# Tuning a nanobody against a clostridial DUF3783 protein

The target is a DUF3783 domain-containing protein from Clostridia: MGKKVLLYEFKGIRLGQVHKALEKLPFEIRVVERQEYWMTLGYLAGLEGSPALGKRYDGPGMEQEMVVFAGFVGDDIDKTLKAFRENGLAGVGLKAVLTETNKNWNSLQLFEELKKEHAQMHGK

The starting nanobody, numbered sequentially along its chain: QLQLVESGGGLVQAGGSLRLSCTASGSTVRMGWFRQGPGKEREFVAYILVDSGSTYYADSVKGRFTISRDNAKNTLYLQMNSLKSEDTAVYYCAAFGLDITDDPVWGKGTRVTVSS

Predicted structure:
């Protein structure tokens, strides 16, 4: 699998900023549509052995920008965070990596776990 | 709250070896070692992705230091070989979550002193 960036809830100018920030990096961009939110992250990232699952999602959106980095190794994270800062995207609040564990989650599960993780790690 | 406890620091001769350990009180996503030498900023040494085992090193330690993890014990290791005086520092274990912009959880540190 190649390196992929999954984008959630970016609209208009903000989506353009992400494309510009990533234009010189060897990452494939996938904009995840709301109806796809029940698919596993592995499926959305194109991982071998992650079949399409579930039905179309018809519920509300996340109402918050989220980015998922799939296949990132070495300094890919640092390069990407630098590119985001240089392009006005330092304020994107949810940035996560795809893992062997969360590849089996859907996007809504990831979103909820990210919101809870701070308390689990820092005691709040 | 996640807690990290380092051990294994000490005084060692240049050219020698030490192994640092860090035990985590719970599950983590990525773990790493950082160090802070006298009068310097804390700097990256190495990290490991817990579920894949993939590792990454600062250029200054490549080939000399090895990071590894025993997942059953939630314990991170740093094998330091061919130690140099410039490796003298307080070494900190760090744990990172899924959110790459959240602050890591830090251990209290373990001191390594390399004598010439």
């Amino acid at each position: 699998m190649g390196k992929k960036v999954l984008l959630y809830e970016f609209k208009g100018i903000r989506l353009g900023q992400v494309h510009k920030a990533l234009e010189k990096l060897p990452f494939e961009i996938r904009v995840v549509e709301r109806q796809e939110y029940w698919m596993t992250l592995g499926y959305l990232a194109g991982l071998e052995g992650s079949p399409a699952l579930g039905k179309r999602y018809d519920g509300p959106g996340m109402e918050q920008e989220m980015v998922v980095f799939a296949g990132f190794v070495g300094d890919d994270i640092d390069k990407t965070l630098k590119a985001f800062r240089e392009n006005g995207l330092a304020g994107v609040g949810l940035k996560a990596v795809l893992t062997e564990t969360n590849k089996n989650w859907n996007s809504l599960q990831l979103f909820e776990e990210l919101k809870k993780e701070h308390a689990q790690m820092h005691g709040k | 709250q996640l807690q990290l406890v380092e051990s294994g620091g000490g005084l060692v001769q240049a050219g020698g070896s030490l192994r640092l350990s860090c035990t985590a009180s719970g599950s983590t996503v990525r773990m790493g070692w950082f160090r802070q030498g006298p009068g310097k900023e804390r700097e990256f040494v190495a990290y490991i992705l817990v579920d894949s085992g993939s590792t990454y090193y600062a250029d200054s330690v490549k080939g000399r230091f090895t990071i590894s993890r025993d997942n059953a014990k939630n314990t991170l290791y740093l094998q330091m070989n061919s130690l140099k005086s410039e490796d003298t520092a307080v070494y900190y274990c760090a744990a990172f979550g899924l959110d790459i912009t959240d602050d890591p959880v830090w251990g209290k540190g373990t001191r390594v002193t390399v004598s010439s």

All structures here are modeled, so every effect on binding is a prediction, not a measurement.

## 1. D102->F

Binder D102 rests against target H118 and hydrogen-bonds to it, close to the like-charged E117. If this swap goes ahead, the parent (the best design so far) is predicted to remain the better binder.

The variant has no reliable pose. Losing the hydrogen bond may cost more than removing the repulsion saves.

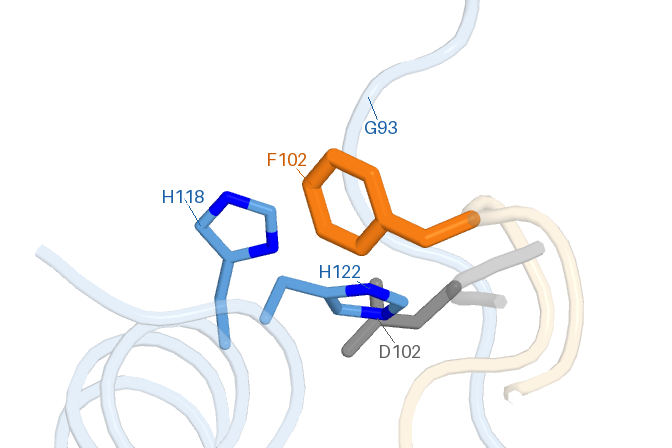
D102->F near target H118 and H122, with the old side chain gray, the new one orange and target residues blue. Throughout, dashed lines are the polar contacts of just the one model drawn; the text goes by what most predictions agree on, which may be fewer bonds.

## 2. Y56->M/D102->T

Binder Y56 leans on target V73, while D102 bonds to target H118. With this pair, the nanobody ends up binding worse in the prediction.

The model cannot place the variant with confidence, and neither swap can be blamed alone.

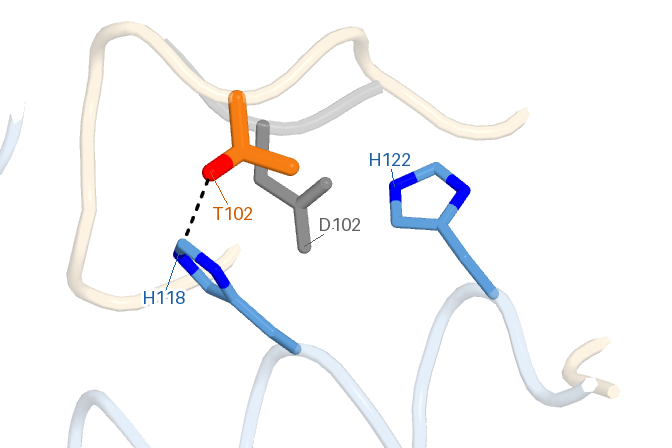
D102->T beside target H118 and H122.

## 3. D51->H/L98->R

Binder D51 contacts target T99 and E100. Binder L98 touches target W105 and makes backbone hydrogen bonds to V97 and E117. What these swaps do to predicted binding is reduce it.

No dependable pose emerges. A charge beside target W105 may be unwelcome, but the histidine could equally be responsible.

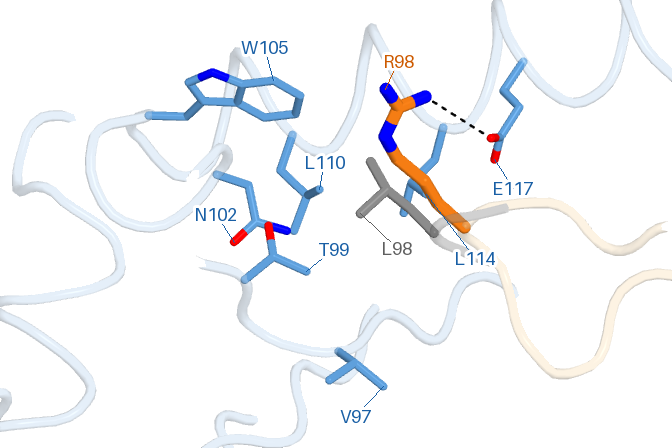
L98->R among target V97, W105, L110 and L114.

## 4. D99->S

Binder D99 hydrogen-bonds to target E117 through its backbone. The serine variant is predicted to be about as good a binder as the parent, which stays.

The backbone bond survives, suggesting that the aspartate side chain adds little.

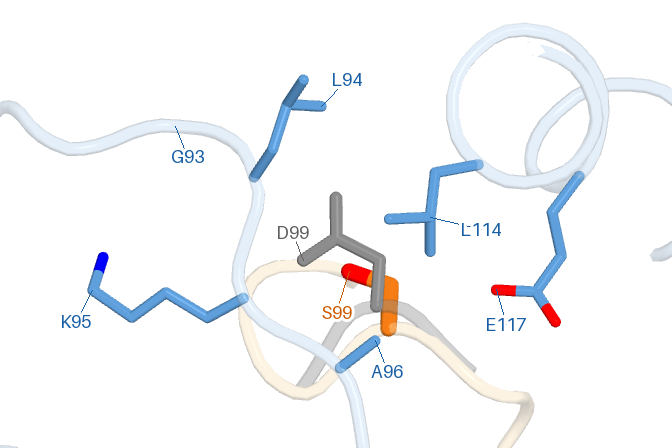
D99->S near target L94, L114 and E117.

## 5. D99->L

The same aspartate, with its backbone bond to target E117, now becomes leucine. Relative to the parent, predicted binding improves greatly, and this variant becomes the parent.

L99 keeps the bond and nestles against target L94, L114, E117 and H118, probably burying a largely nonpolar patch that aspartate and serine cannot exploit. The pose also shifts: binder R30 gains a salt bridge to target D78, binder L49 meets target V73, and the nanobody's first two residues lose their contacts.

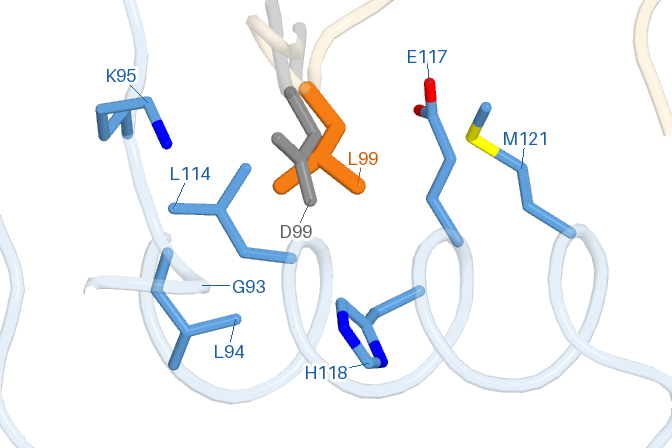
D99->L amid target L94, L114, E117 and H118.

## 6. R30->Y

Binder R30 forms that salt bridge with target D78. Benchmarked against the parent, the variant ranks far lower for predicted binding.

Tyrosine touches target I77 and hydrogen-bonds to the G74 backbone, but these contacts apparently cannot replace the charge pair. Binder D102 also trades its salt bridge with target R85 for one with K95.

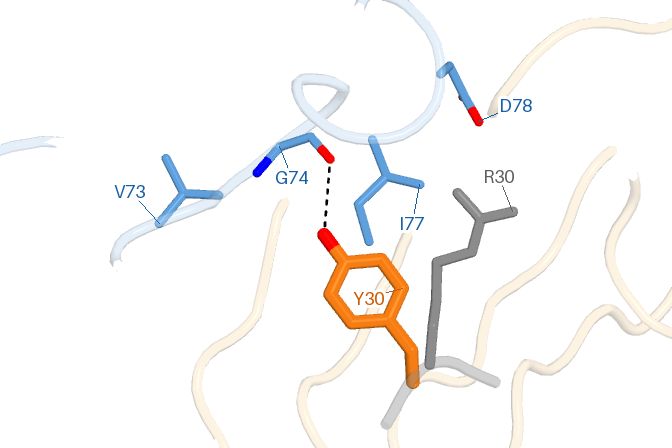
R30->Y beside target G74, I77 and D78.

## 7. Y47->L/S54->L

Binder Y47 hydrogen-bonds to target D78 and the G74 and D75 backbone. Binder S54 touches target V73 and also bonds to G74. If both become leucine, the parent is expected to be the far better binder.

The variant's pose is uncertain. Leucine has no hydroxyl to offer this polar loop, a plausible cause, though the two effects cannot be separated.

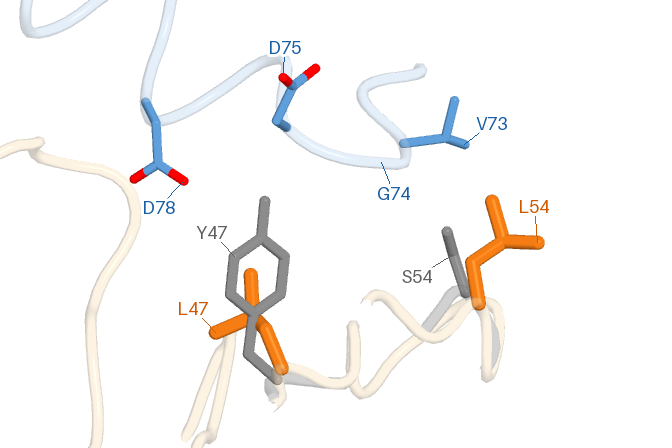
Y47->L/S54->L laid onto the parent's pose, with target V73, G74, D75 and D78.

## 8. F96->R

Binder F96 only grazes target I77. With arginine here, modeled binding ends up worse.

R96 lies against target I77 and forms a salt bridge with D78, while binder R30 and Y47 lose their bonds to that aspartate. The new arginine seems to compete for a partner that is already taken.

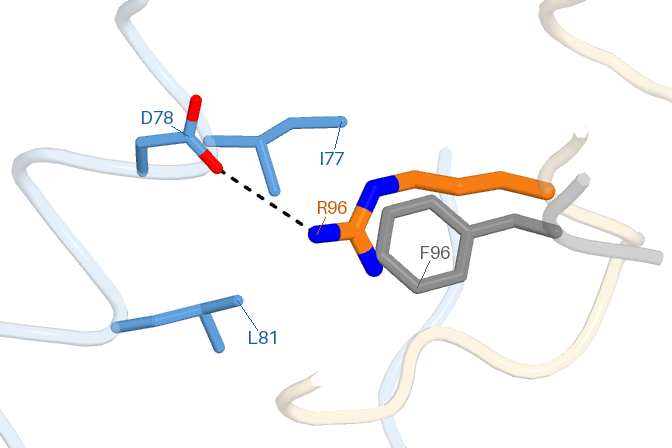
F96->R near target I77, D78 and L81.

## 9. F96->N/T101->I

Binder F96 skims target I77, and binder T101 rests on target M121. The pair's effect on predicted binding is to improve it, making this the new parent.

N96 has no lasting target contact, and I101 still rests on M121. Binder I100 gains contact with target I77, perhaps using room the phenyl ring vacates, but this step alone cannot credit either swap.

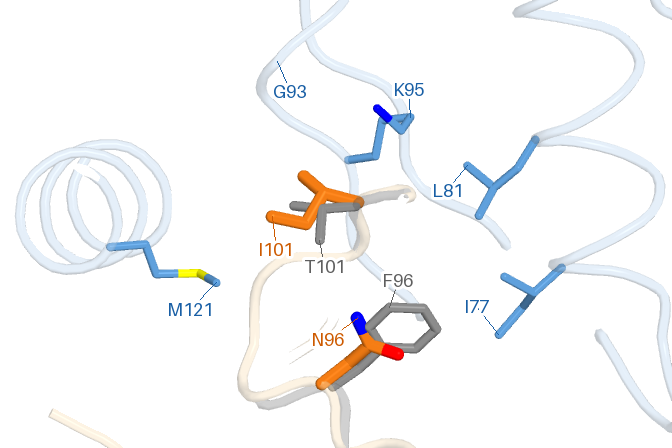
F96->N/T101->I with target I77, L81 and M121.

## 10. I101->T

Binder I101 sits against target M121. With threonine restored, the variant is predicted to be a better binder than the parent, and replaces it.

T101 only brushes target L81 and M121, so contacts do not explain the gain. Since this design differs from the step 5 parent only by F96->N, that swap is favorable by itself.

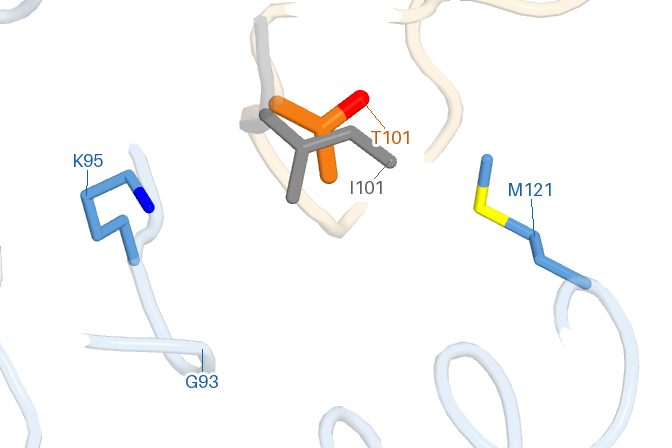
I101->T near target G93, K95 and M121.

## 11. Y56->M/I100->T

Binder Y56 now covers target G74 and D75 and hydrogen-bonds to D78. Binder I100 tucks among target I77, L81, K95, A96 and V97. Relative to the parent, computed binding deteriorates sharply.

M56 keeps the packing but loses the bond. T100 loses target I77 and A96, though it reaches F69 and bonds to the V97 backbone. Either swap could be costly.

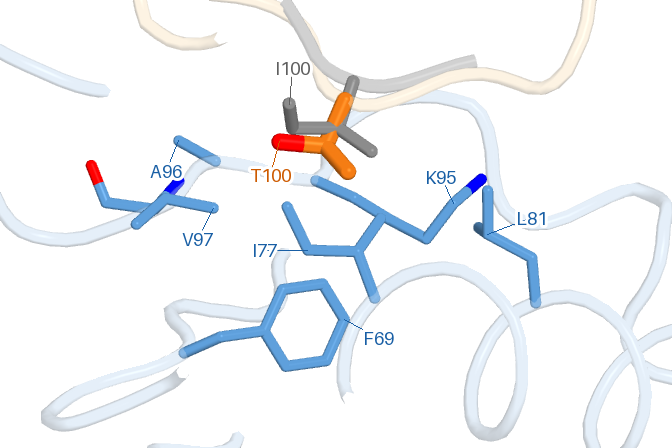
I100->T among target F69, I77, L81 and V97.

## 12. Y56->N/L98->F

Binder Y56 holds target G74, D75 and D78, while binder L98 lies against target W105, L110, E113 and L114. Set against the parent, this variant ranks far lower for predicted binding.

N56 makes no steady contact. F98 leaves target L110 and L114 for target T101, N102 and E117, hinting that the ring fits leucine's niche poorly. The two losses cannot be weighed separately.

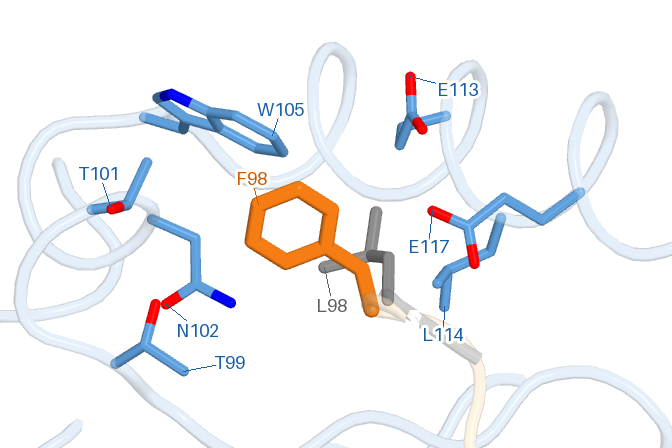
L98->F beside target N102, W105, E113 and L114.

## 13. G97->Y

Binder G97 makes only glancing contact with target E117. If tyrosine goes in, the variant is expected to roughly match the parent, which is kept.

Y97 hardly engages E117 either, so its extra bulk seems to go unused.

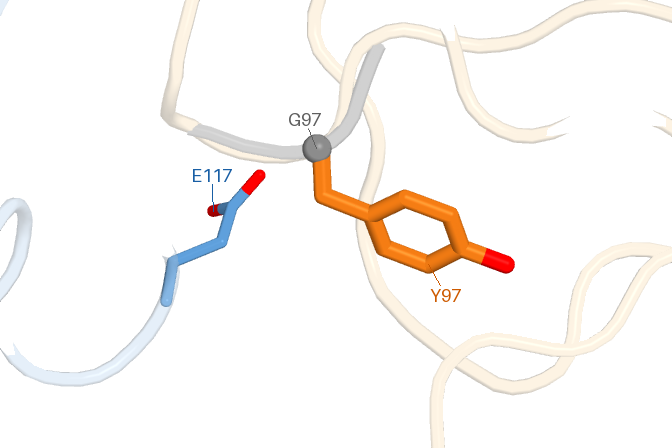
G97->Y next to target E117.

## 14. I100->T

Binder I100, nestled among target I77, L81, K95, A96 and V97, now changes alone. The nanobody ends up binding far worse in the model.

Threonine keeps the backbone bond to target K95 but packs against only F69 and K95. A smaller, polar side chain likely suits this greasy pocket poorly, which could suffice to explain step 11.

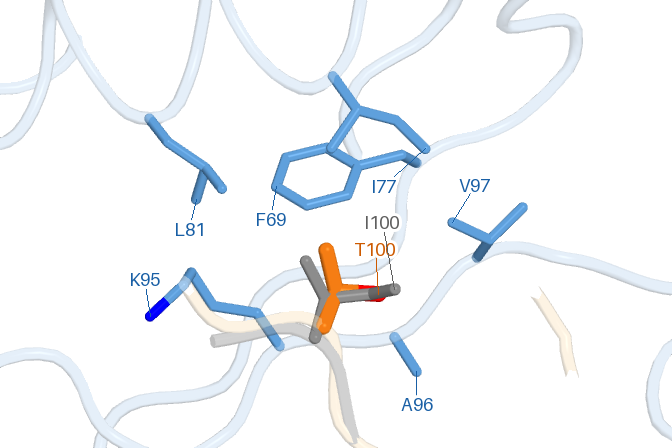
I100->T with target F69, I77, L81 and K95.

## 15. I100->L

Binder I100, in the same pocket by target I77 and L81, gives way to its isomer. What leucine does to predicted binding is reduce it.

L100 retains most contacts and adds target F69, but loses L81. The milder penalty than threonine's suggests that hydrophobicity matters, with branching refining the fit.

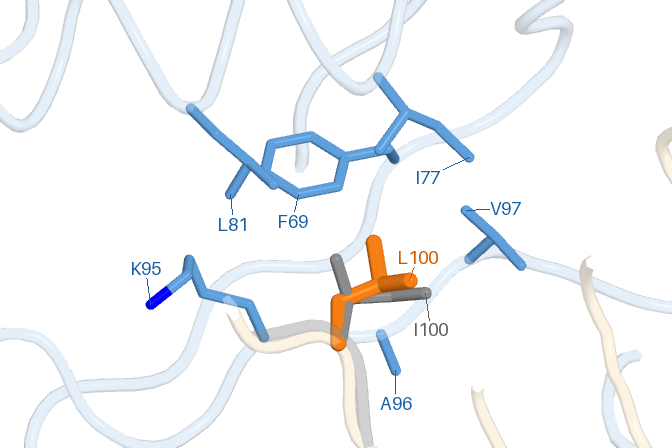
I100->L among target F69, I77, L81 and V97.

## 16. D51->Y

Binder D51 touches target T99 and E100 and hydrogen-bonds to the E100 backbone. The variant is predicted to be a far worse binder than the parent.

Tyrosine instead bonds to the target F72 backbone and contacts F72, V97 and T99. Binder V29 loses target T99, and binder S54 loses target V73, so the large ring may unsettle its neighbors as well as forfeiting the E100 bond.

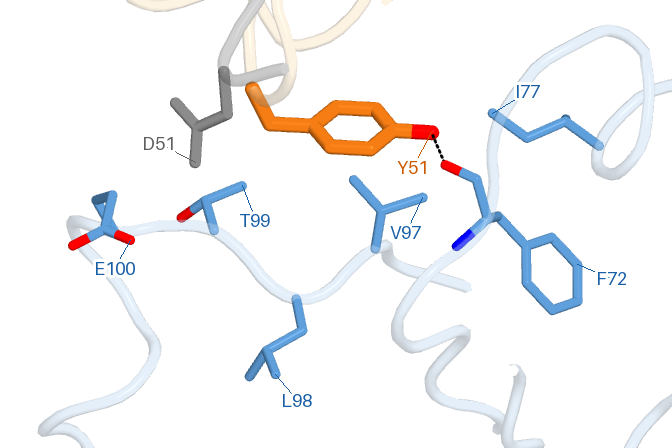
D51->Y near target F72, V97, T99 and E100.

## 17. L99->D

Binder L99 presses against target L94, L114, E117 and H118. With aspartate back, predicted binding deteriorates relative to the parent.

D99 bonds to target E117 and the K95 backbone, but packs against only L114. Neighboring binder I100 also loses target I77 and L81, suggesting that leucine helps seat this part of the loop.

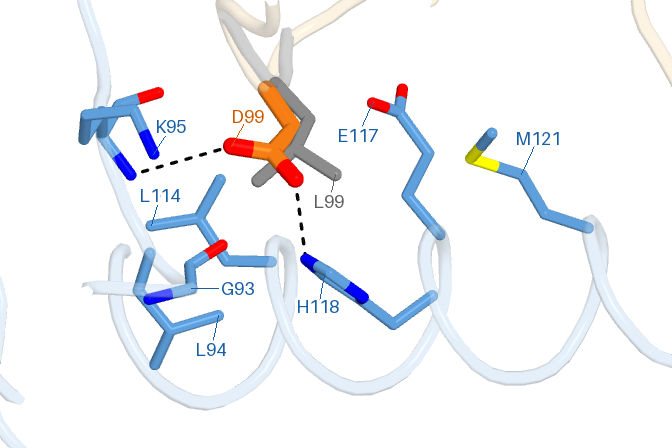
L99->D amid target L94, K95, L114 and H118.

## 18. V29->I/L99->F

Binder V29 touches target T99, and binder L99 occupies the patch around target L94 and L114. Benchmarked against the parent, the variant ranks far lower for predicted binding.

There is no trustworthy pose to inspect. Phenylalanine may be too bulky for the patch, but V29->I could also contribute.

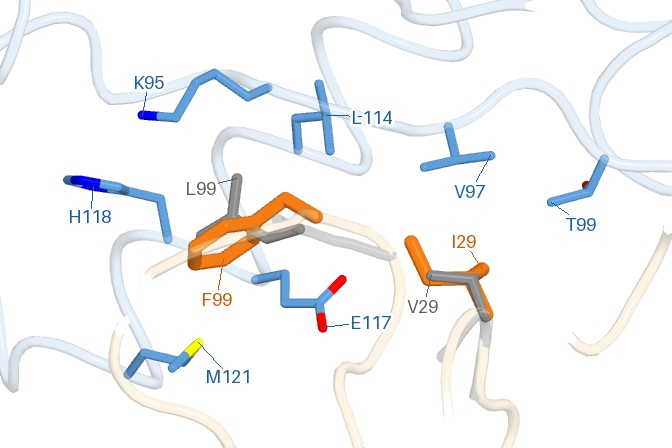
V29->I/L99->F with target T99, L114, E117 and H118.

## What this target wants

The best design is the step 10 parent, which carries F96->N/D99->L and is predicted to bind far better than the start.

Its sequence: QLQLVESGGGLVQAGGSLRLSCTASGSTVRMGWFRQGPGKEREFVAYILVDSGSTYYADSVKGRFTISRDNAKNTLYLQMNSLKSEDTAVYYCAANGLLITDDPVWGKGTRVTVSS

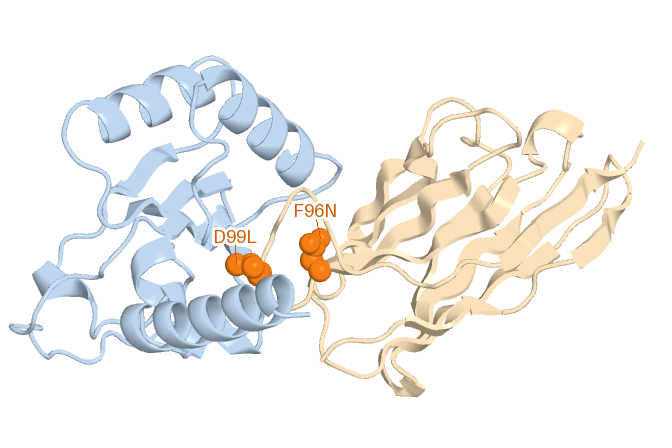
The final complex, with the target pale blue, the binder pale orange and side chains that differ from the start as orange spheres.

The predictions favor an aliphatic core of binder L98, L99 and I100, each also held by a backbone hydrogen bond. L98 meets target W105 and L110, L99 covers target L94 and L114, and I100 fills the pocket by target I77 and L81. Leucine beats small polar residues at 99, and isoleucine beats both threonine and leucine at 100.

Around that core, they favor keeping the binder's polar partners: R30 and Y56 for target D78, S54 for the target G74 backbone, D51 for the target E100 backbone, and D102 for target R85. Asparagine is preferred at binder position 96 and threonine at 101, although neither makes much contact.

They argue against a second arginine competing for target D78, and against aromatic rings in place of the binder's charged residues at 30, 51 and 102. Phenylalanine at 98 or 99 and leucine at 47 or 54 also look risky, though each appears only in a paired swap.